Q: The target is the thiamine biosynthesis protein ThiS from Methanobacterium: MEMKINIKGQETKDLKINSSSVKDVLQELDINSTEVVVKKDGIIIHEDHILNNEDEITVIKVVFGG

The starting antibody Fv, numbered sequentially along each chain, is: VH: QVQLVQSGAEVKKPGASVKVSCKASGYSFTVFIISWVRQAPGQGLEWMGWIDPGSGNTNYAQKLQGRVTMTTDTSTSTAYMELRSLRSDDTAVYYCARSFVLFPTRLSLWGRGTLVTVSS VL: DIQMTQSPSSVSASVGDRVTITCRASQGIYIALAWYQQKPGKAPKLLIYAASYLKSGVPSRFSGSGSGTDFTLTISSLQPEDFATYYCQQYYSDLATFGGGTKVEIK

In silico complex, binder last:
């Protein structure tokens, strides 16, 4: 699956990924879903949400003074 | 498969330089930061610094400022660490490791290491 | 720099024992704490991140706890493949620091 990822303060990046759920996509990026908020089309989506080819997500770190 | 493959062992004399390579495969190279970590014989782990292949930005351990240079070649998905003015206490195994850009010092995947021996 | 103090420096234990390793940060790091396992001649392997989350493929006998400055790695029933050196590491700052390591060895 080919999709797009936005990280705050960076340009949109292309990803080639072998998963479709938000949870599994994050695991391919070495992230647990509890560490981030994921948005699609401006809406917070759940870790069980199924992503499709060409989808674009924004990944936001949960703030702990980082 | 996702992996980091490092260059082979090196033997150097004091005052020389060494350049270790770390070739990434199986993932989007510019989405992850590459750290370098070394371990002297019988000792613990010492973080040396990281490079962001997407921006070229680097962050080096203060102890190594002025002696270390980290670079990448995105066309070959390869990171490099060069250490100059080598001393005998630079003898160590040198590891590369990746982290997702949101957690730049959380080292999720490691190379197998490169032994650099500095002896007269 | 954030200093990480790990204890004990070594543990002598038998298969089936419960092993507990502690790590203390010199300032608050929230839950930005990782644990690594290293066997002789091998690279470290990430076991636990965010203080308590197991990396995929890590056996459930490993667990982590803590927040702020005090952290613990527990192996509930030690197995032969668990004899290794364990390192804690803070990733709260952009400058990683490791604990001194705990060698878990056969009694």
């Amino acid at each position: 699956m080919e999709m797009k990822i936005n990280i705050k303060g960076q340009e949109t990046k292309d990803l080639k990924i072998n998963s479709s759920s938000v949870k599994d996509v994050l695991q391919e990026l070495d992230i647990n879903s509890t560490e981030v908020v994921v948005k699609k089309d401006g809406i917070i989506i759940h870790e069980d949400h199924i992503l499709n080819n060409e989808d674009e997500i924004t990944v936001i770190k949960v703030v702990f003074g980082g | 498969q996702v992996q980091l493959v490092q260059s082979g062992a090196e033997v150097k004399k004091p005052g020389a330089s060494v350049k270790v390579s770390c070739k990434a495969s199986g993932y989007s190279f510019t989405v992850f930061i590459i750290s370098w970590v070394r371990q002297a014989p019988g000792q613990g782990l010492e973080w040396m610094g990281w490079i962001d292949p997407g921006s070229g930005n680097t962050n080096y351990a203060q102890k190594l400022q002025g002696r270390v240079t980290m670079t990448t070649d995105t066309s070959t998905s390869t990171a490099y660490m060069e250490l100059r003015s080598l001393r005998s206490d630079d003898t160590a195994v040198y590891y590369c490791a990746r982290s997702f850009v949101l957690f730049p010092t959380r080292l999720s995947l490691w190379g197998r290491g490169t032994l650099v021996t500095v002896s007269s | 720099d954030i200093q990480m103090t790990q204890s004990p420096s070594s543990v002598s234990a038998s298969v089936g024992d419960r092993v507990t390793i502690t790590c203390r940060a010199s300032q608050g790091i929230y839950i930005a704490l990782a644990w690594y396992q290293q066997k002789p001649g091998k690279a470290p392997k990430l076991l636990i991140y965010a203080a308590s989350y197991l990396k995929s493929g890590v056996p459930s006998r490993f667990s982590g706890s803590g927040s702020g400055t005090d952290f613990t790695l527990t192996i509930s029933s030690l197995q032969p493949e668990d004899f290794a050196t364990y390192y804690c590491q803070q990733y709260y700052s952009d400058l990683a620091t490791f604990g001194g390591g705990t060698k878990v060895e056969i009694k």

A: All structures and effects here are computed predictions, and none has been confirmed by experiment.

Q: What happens with heavy-chain glycine 54 to serine and valine 101 to proline?

A: This mutant outperforms the start in silico and becomes the reference. In CDR-H2, Ser54 adds a hydroxyl and a hydrogen bond to target Lys13. In CDR-H3, Pro101 keeps valine's contact with target Ile7 and also reaches Gln10. Either gain could offset heavy-chain Val31 losing target Leu15.

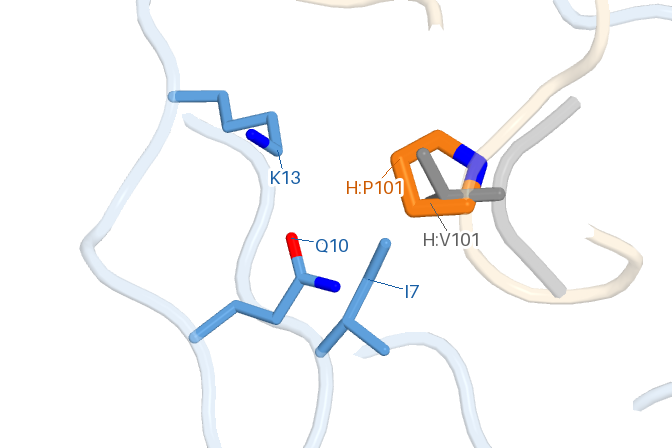
Heavy-chain valine 101 to proline beside target Ile7, Gln10 and Lys13, with the old side chain gray, the new one orange and the target blue. Only one of the repeated predictions is pictured each time, with dashes for its possible hydrogen bonds; the text goes by what most predictions agree on, which may be fewer bonds.

Q: And heavy-chain phenylalanine 32 to tyrosine with phenylalanine 100 to aspartate?

A: The pair is expected to hurt badly, and no reliable complex emerges. In the reference, Phe32 in CDR-H1 rests on target Leu29, while Phe100 in CDR-H3 covers Ile7, Leu29 and Ile31. That greasy patch probably resists polar groups, especially a charge.

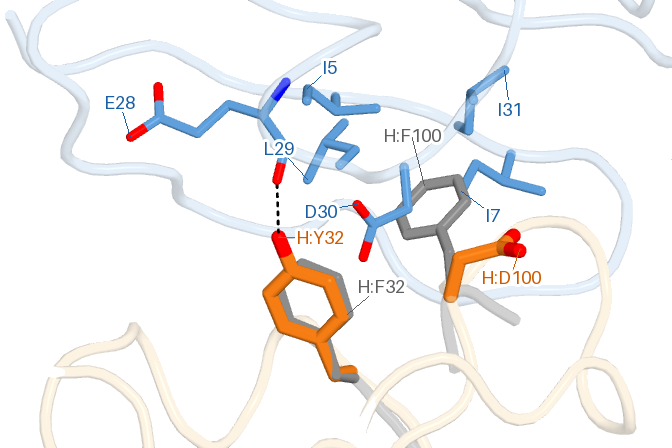
Heavy-chain phenylalanine 100 to aspartate and phenylalanine 32 to tyrosine, with target Ile7, Leu29 and Ile31.

Q: What about heavy-chain threonine 30 to leucine, plus light-chain tyrosine 30 to glutamine, tyrosine 49 to glutamine and tyrosine 53 to histidine?

A: This is a better predicted binder, and all four carry forward. Heavy-chain position 30 still only grazes target Lys13, and light-chain Gln30 lies against Phe64 and Gly65 as tyrosine did. Light-chain framework position 49 and CDR-L2 position 53 give up hydrogen bonds to target Asn32 and Thr34, so the contacts do not explain the gain.

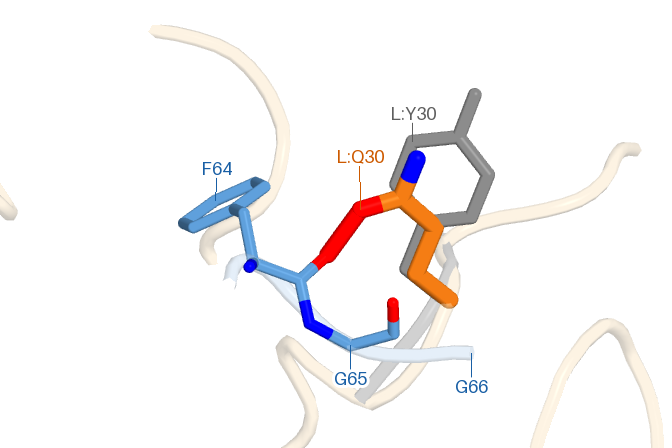
Light-chain tyrosine 30 to glutamine, with target Phe64, Gly65 and Gly66.

Q: How about heavy-chain serine 28 to asparagine and serine 108 to lysine, with light-chain isoleucine 29 to valine and histidine 53 to serine?

A: The mutant underperforms heavily in silico. In CDR-H1, Asn28 bonds to the target backbone at Asp14 instead of Lys16. In CDR-H3, Ser108 hydrogen-bonds to target Asp30, whereas Lys108 bonds to its backbone without forming a salt bridge, perhaps being too long. Both light-chain positions have little or no target contact.

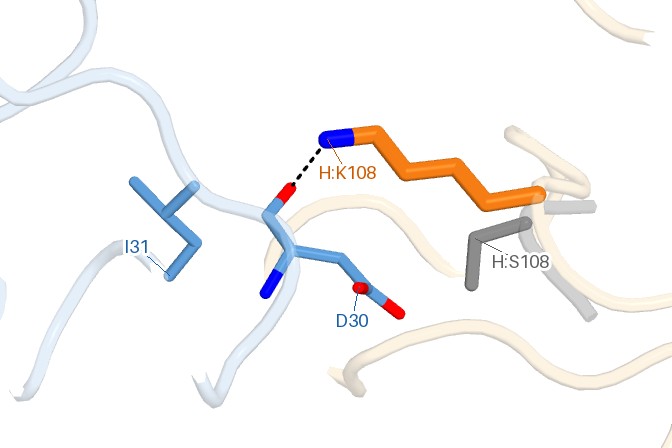
Heavy-chain serine 108 to lysine, with target Asp30 and Ile31.

Q: And heavy-chain valine 31 to tyrosine with light-chain isoleucine 31 to threonine?

A: Together they are predicted to be very harmful. The CDR-H1 tyrosine leaves target Lys13 for Asp14 and Leu15, and the CDR-L1 threonine loses Gly66. Heavy-chain Ser28 and Pro101 also lose contacts, suggesting that the bulky ring shifts the fit.

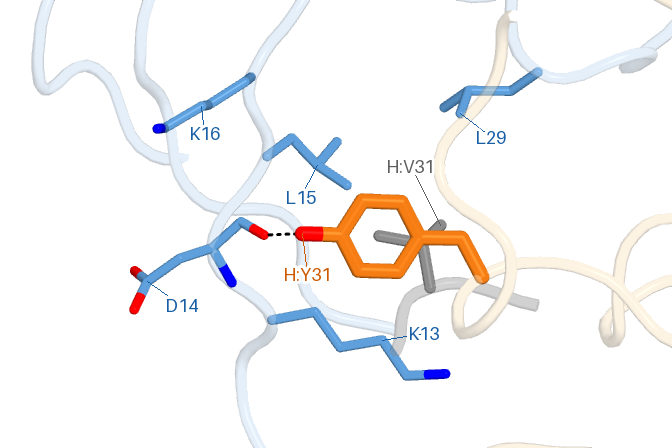
Heavy-chain valine 31 to tyrosine, with target Lys13, Asp14 and Leu15.

Q: What of heavy-chain valine 31 to arginine with light-chain tyrosine 91 to glutamine?

A: It is a far poorer predicted binder. Arg31 spreads across target Lys13, Asp14 and Leu15, while position 91 in CDR-L3 loses a faint contact with Glu35. Heavy-chain Ser28 and Pro101 again lose contacts, and Arg98 loses its salt bridge to target Asp30. A large residue at 31 may cost more than it adds.

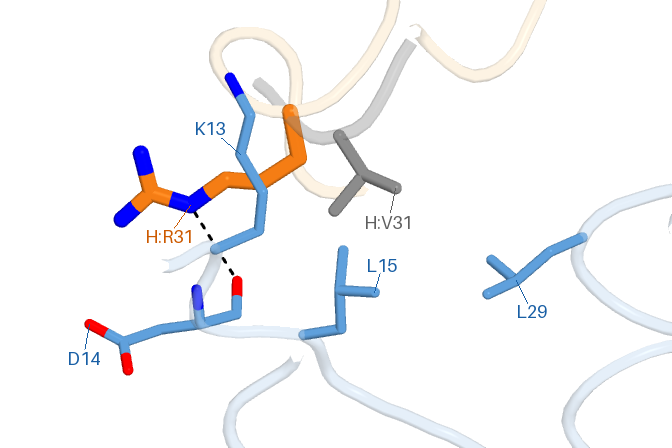
Heavy-chain valine 31 to arginine, with target Lys13, Asp14 and Leu15.

Q: What follows from heavy-chain aspartate 52 to glutamate and proline 53 to threonine?

A: These CDR-H2 substitutions are expected to help, and they join the reference. Aspartate only brushes target Gln10 and Lys13, while the longer glutamate hydrogen-bonds to Gln10. Thr53 makes no lasting contact but might relax the loop. Heavy-chain Phe100 also picks up target Ile5.

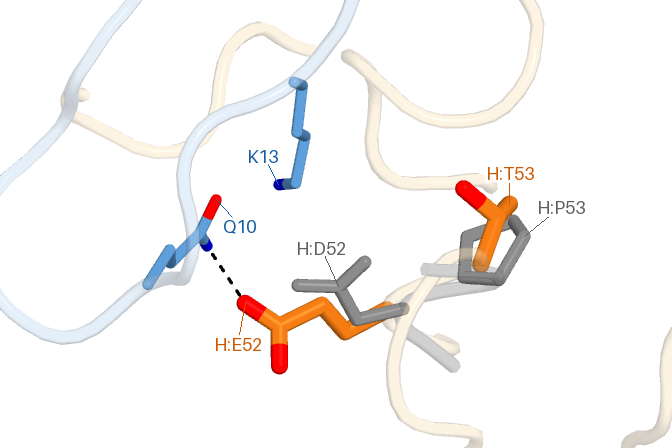
Heavy-chain aspartate 52 to glutamate and proline 53 to threonine, with target Gln10 and Lys13.

Q: And heavy-chain phenylalanine 32 to threonine with serine 54 to threonine?

A: This mutant badly underperforms in silico, with no dependable placement on the target. Threonine may be too small to replace Phe32 against target Leu29, and branching at 54 could disturb the bond to Lys13.

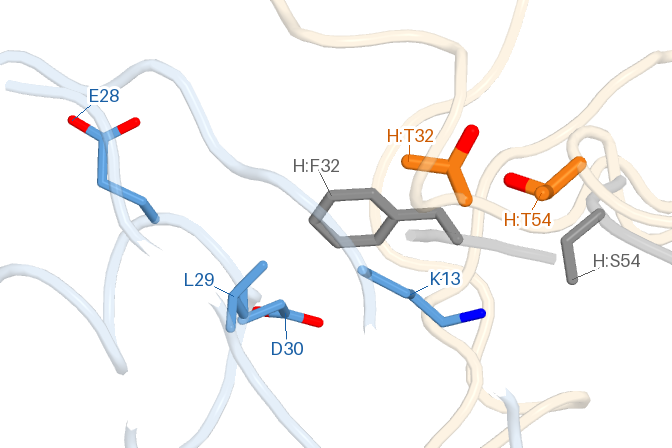
Heavy-chain phenylalanine 32 to threonine and serine 54 to threonine, with target Lys13 and Leu29.

Q: How do heavy-chain proline 101 to threonine and phenylalanine 103 to leucine fare, with light-chain histidine 53 to isoleucine and serine 93 to asparagine?

A: The set is predicted to be harmful. In CDR-H3, Thr101 keeps target Ile7 but loses Gln10, and Leu103 keeps Lys61 but loses Glu35. Light-chain Ile53 gains target Asn32, while Asn93 stays clear. Heavy-chain Leu30 and Ser54 lose their bonds to target Lys13, which may outweigh the gains.

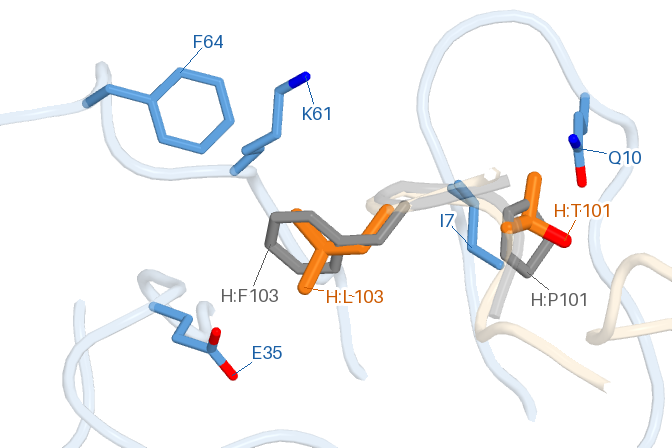
Heavy-chain phenylalanine 103 to leucine and proline 101 to threonine, with target Ile7, Gln10, Glu35 and Lys61.

Q: What about heavy-chain phenylalanine 32 to isoleucine and arginine 98 to lysine?

A: Predicted binding is much poorer. Ile32 misses target Leu29, so being hydrophobic seems insufficient. In CDR-H3, Lys98 keeps the salt bridge to target Asp30 but lacks arginine's bond to the Glu28 backbone. Hydrogen bonds to target Gln10 and Lys13 vanish too, despite new light-chain contacts.

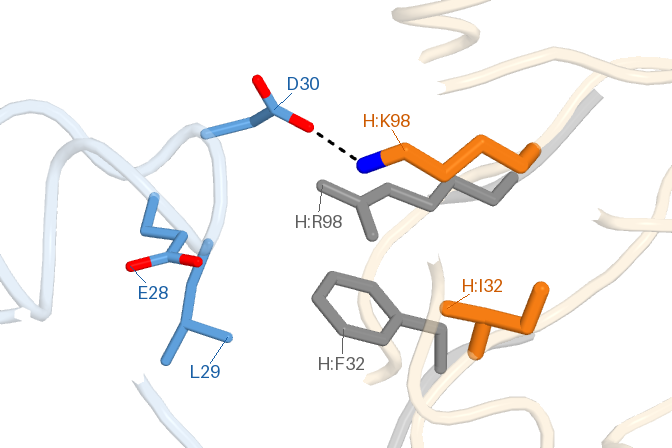
Heavy-chain arginine 98 to lysine and phenylalanine 32 to isoleucine, with target Glu28, Leu29 and Asp30.

Q: And heavy-chain leucine 102 to isoleucine with light-chain serine 56 to alanine?

A: They are expected to hurt. Ile102 still meets target Ile7, Val59 and Lys61 but loses the backbone hydrogen bond to Lys61, possibly because it branches nearer the main chain. In CDR-L2, Ala56 gives up only a glancing contact with target Gln27.

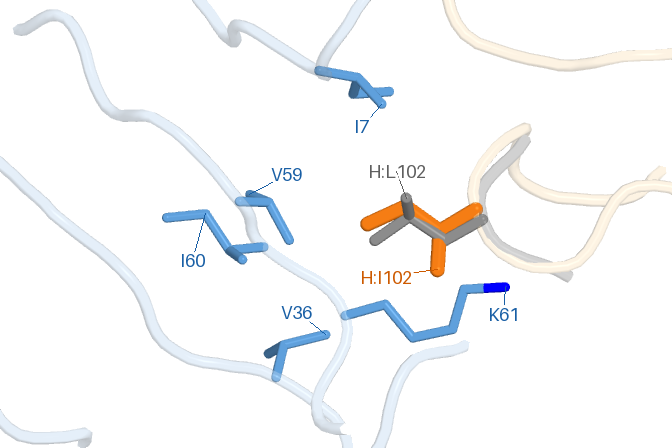
Heavy-chain leucine 102 to isoleucine, with target Ile7, Val59 and Lys61.

Q: What happens with heavy-chain glutamate 52 to threonine, serine 54 to arginine, arginine 98 to isoleucine and phenylalanine 100 to tryptophan?

A: The combination is predicted to be severely harmful and yields no trustworthy pose. It replaces side chains that bond to target Gln10, Lys13 and Asp30, and tryptophan may crowd the hydrophobic patch. No single cause can be separated.

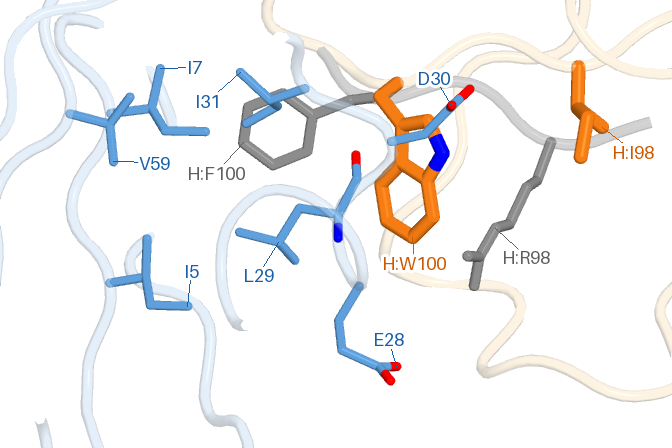
Heavy-chain phenylalanine 100 to tryptophan and arginine 98 to isoleucine, with target Ile7, Leu29, Asp30 and Ile31.

Q: And heavy-chain serine 54 to leucine with phenylalanine 100 to glutamate?

A: In silico, this underperforms by a wide margin. Leucine's side chain cannot hydrogen-bond to target Lys13. Glu100 abandons target Ile5, Ile7, Leu29 and Ile31 and sits against Asp30 and near Glu35, where like charges probably repel.

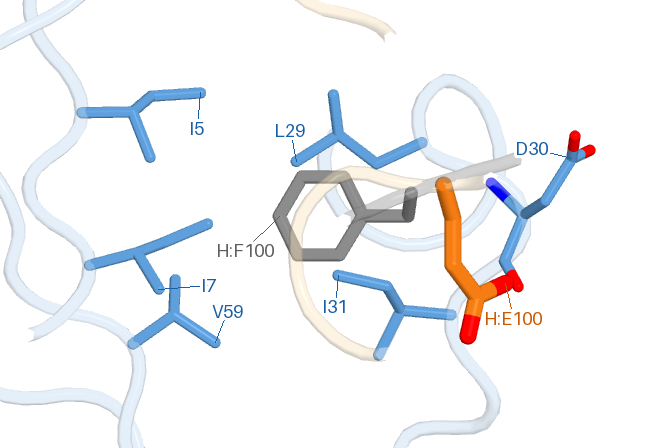
Heavy-chain phenylalanine 100 to glutamate, with target Ile5, Ile7, Leu29, Asp30 and Ile31.

Q: How about heavy-chain valine 31 to alanine with light-chain tyrosine 91 to lysine?

A: This is a poorer predicted binder. Ala31 touches target Leu15 instead of Lys13, and Lys91 finds no steady partner. Heavy-chain Leu30, Glu52 and Ser54 lose their hydrogen bonds. Since larger replacements also fare worse, valine's size may suit position 31.

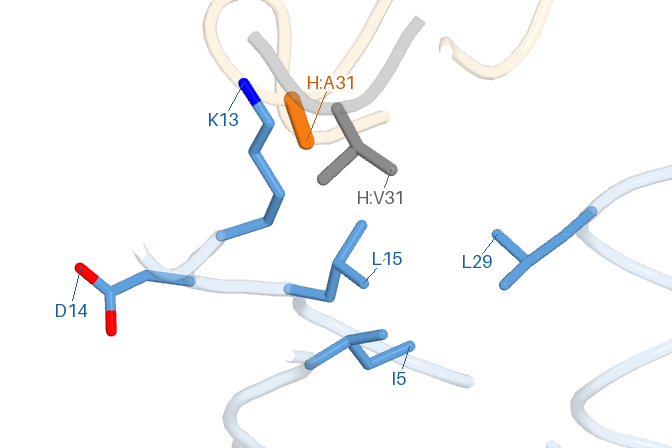
Heavy-chain valine 31 to alanine, with target Lys13 and Leu15.

Q: What of heavy-chain leucine 30 to aspartate and phenylalanine 100 to threonine, with light-chain isoleucine 31 to aspartate and glutamine 49 to tyrosine?

A: The mutant underperforms in silico. Heavy-chain Asp30 loses the backbone bond to target Lys13, and Thr100 retains only Ile31 of the hydrophobic patch. Light-chain Asp31 loses target Phe64. The restored Tyr49 regains target Asn32 and Glu35, apparently without compensating.

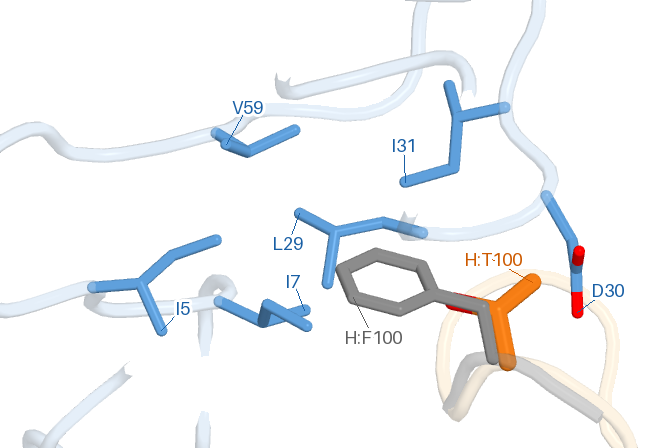
Heavy-chain phenylalanine 100 to threonine, with target Ile5, Ile7, Leu29 and Ile31.

Q: And heavy-chain glutamate 52 to serine, arginine 98 to glutamine and leucine 102 to tyrosine, with light-chain glutamine 49 to serine?

A: These are expected to hurt greatly, leaving the binding pose uncertain. Serine may fall short of target Gln10, glutamine cannot form a salt bridge with Asp30, and tyrosine may not fit beside Ile7 and Val59. Light-chain Gln49 has only marginal contacts to lose.

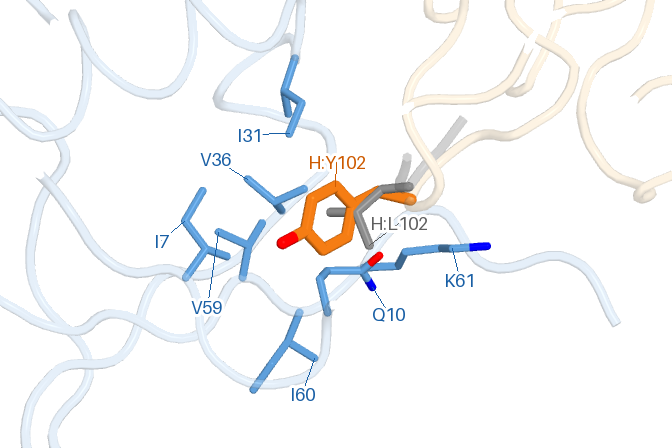
Heavy-chain leucine 102 to tyrosine, with target Ile7, Val59 and Lys61.

Q: Which design is best overall?

A: The reference carrying heavy-chain Leu30, Glu52, Thr53, Ser54 and Pro101 and light-chain Gln30, Gln49 and His53 is a far better predicted binder than the start, with a confidently modelled interface. Its sequence is: VH: QVQLVQSGAEVKKPGASVKVSCKASGYSFLVFIISWVRQAPGQGLEWMGWIETSSGNTNYAQKLQGRVTMTTDTSTSTAYMELRSLRSDDTAVYYCARSFPLFPTRLSLWGRGTLVTVSS VL: DIQMTQSPSSVSASVGDRVTITCRASQGIQIALAWYQQKPGKAPKLLIQAASHLKSGVPSRFSGSGSGTDFTLTISSLQPEDFATYYCQQYYSDLATFGGGTKVEIK

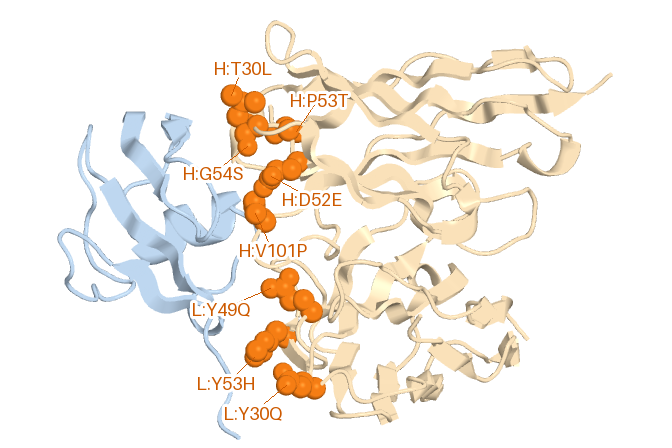
The final complex, with the target pale blue, the binder pale orange and side chains that differ from the start as orange spheres.

Q: What does this target want from a binder?

A: The predictions favor a hydrophobic heavy-chain core, though every mutant combines substitutions, so individual roles are inferred. Phe100 covers target Ile5, Ile7, Leu29 and Ile31, with Phe32 also on Leu29. Pro101, Leu102 and Phe103 extend the packing to target Gln10, Val59, Lys61 and Glu35.

Around that core, they favor polar partners of the right length: heavy-chain Arg98 and Ser108 for target Asp30, Arg106 for Glu35, Glu52 for Gln10, and Ser54 for Lys13, with compact Val31 alongside. The light chain contributes less, mainly Ile31 against target Phe64.

On the heavy chain, the predictions argue against acidic or small residues at 100, bulk at 31, replacing Phe32 or Arg98, and changes that break the backbone bonds to target Lys13 and Lys61.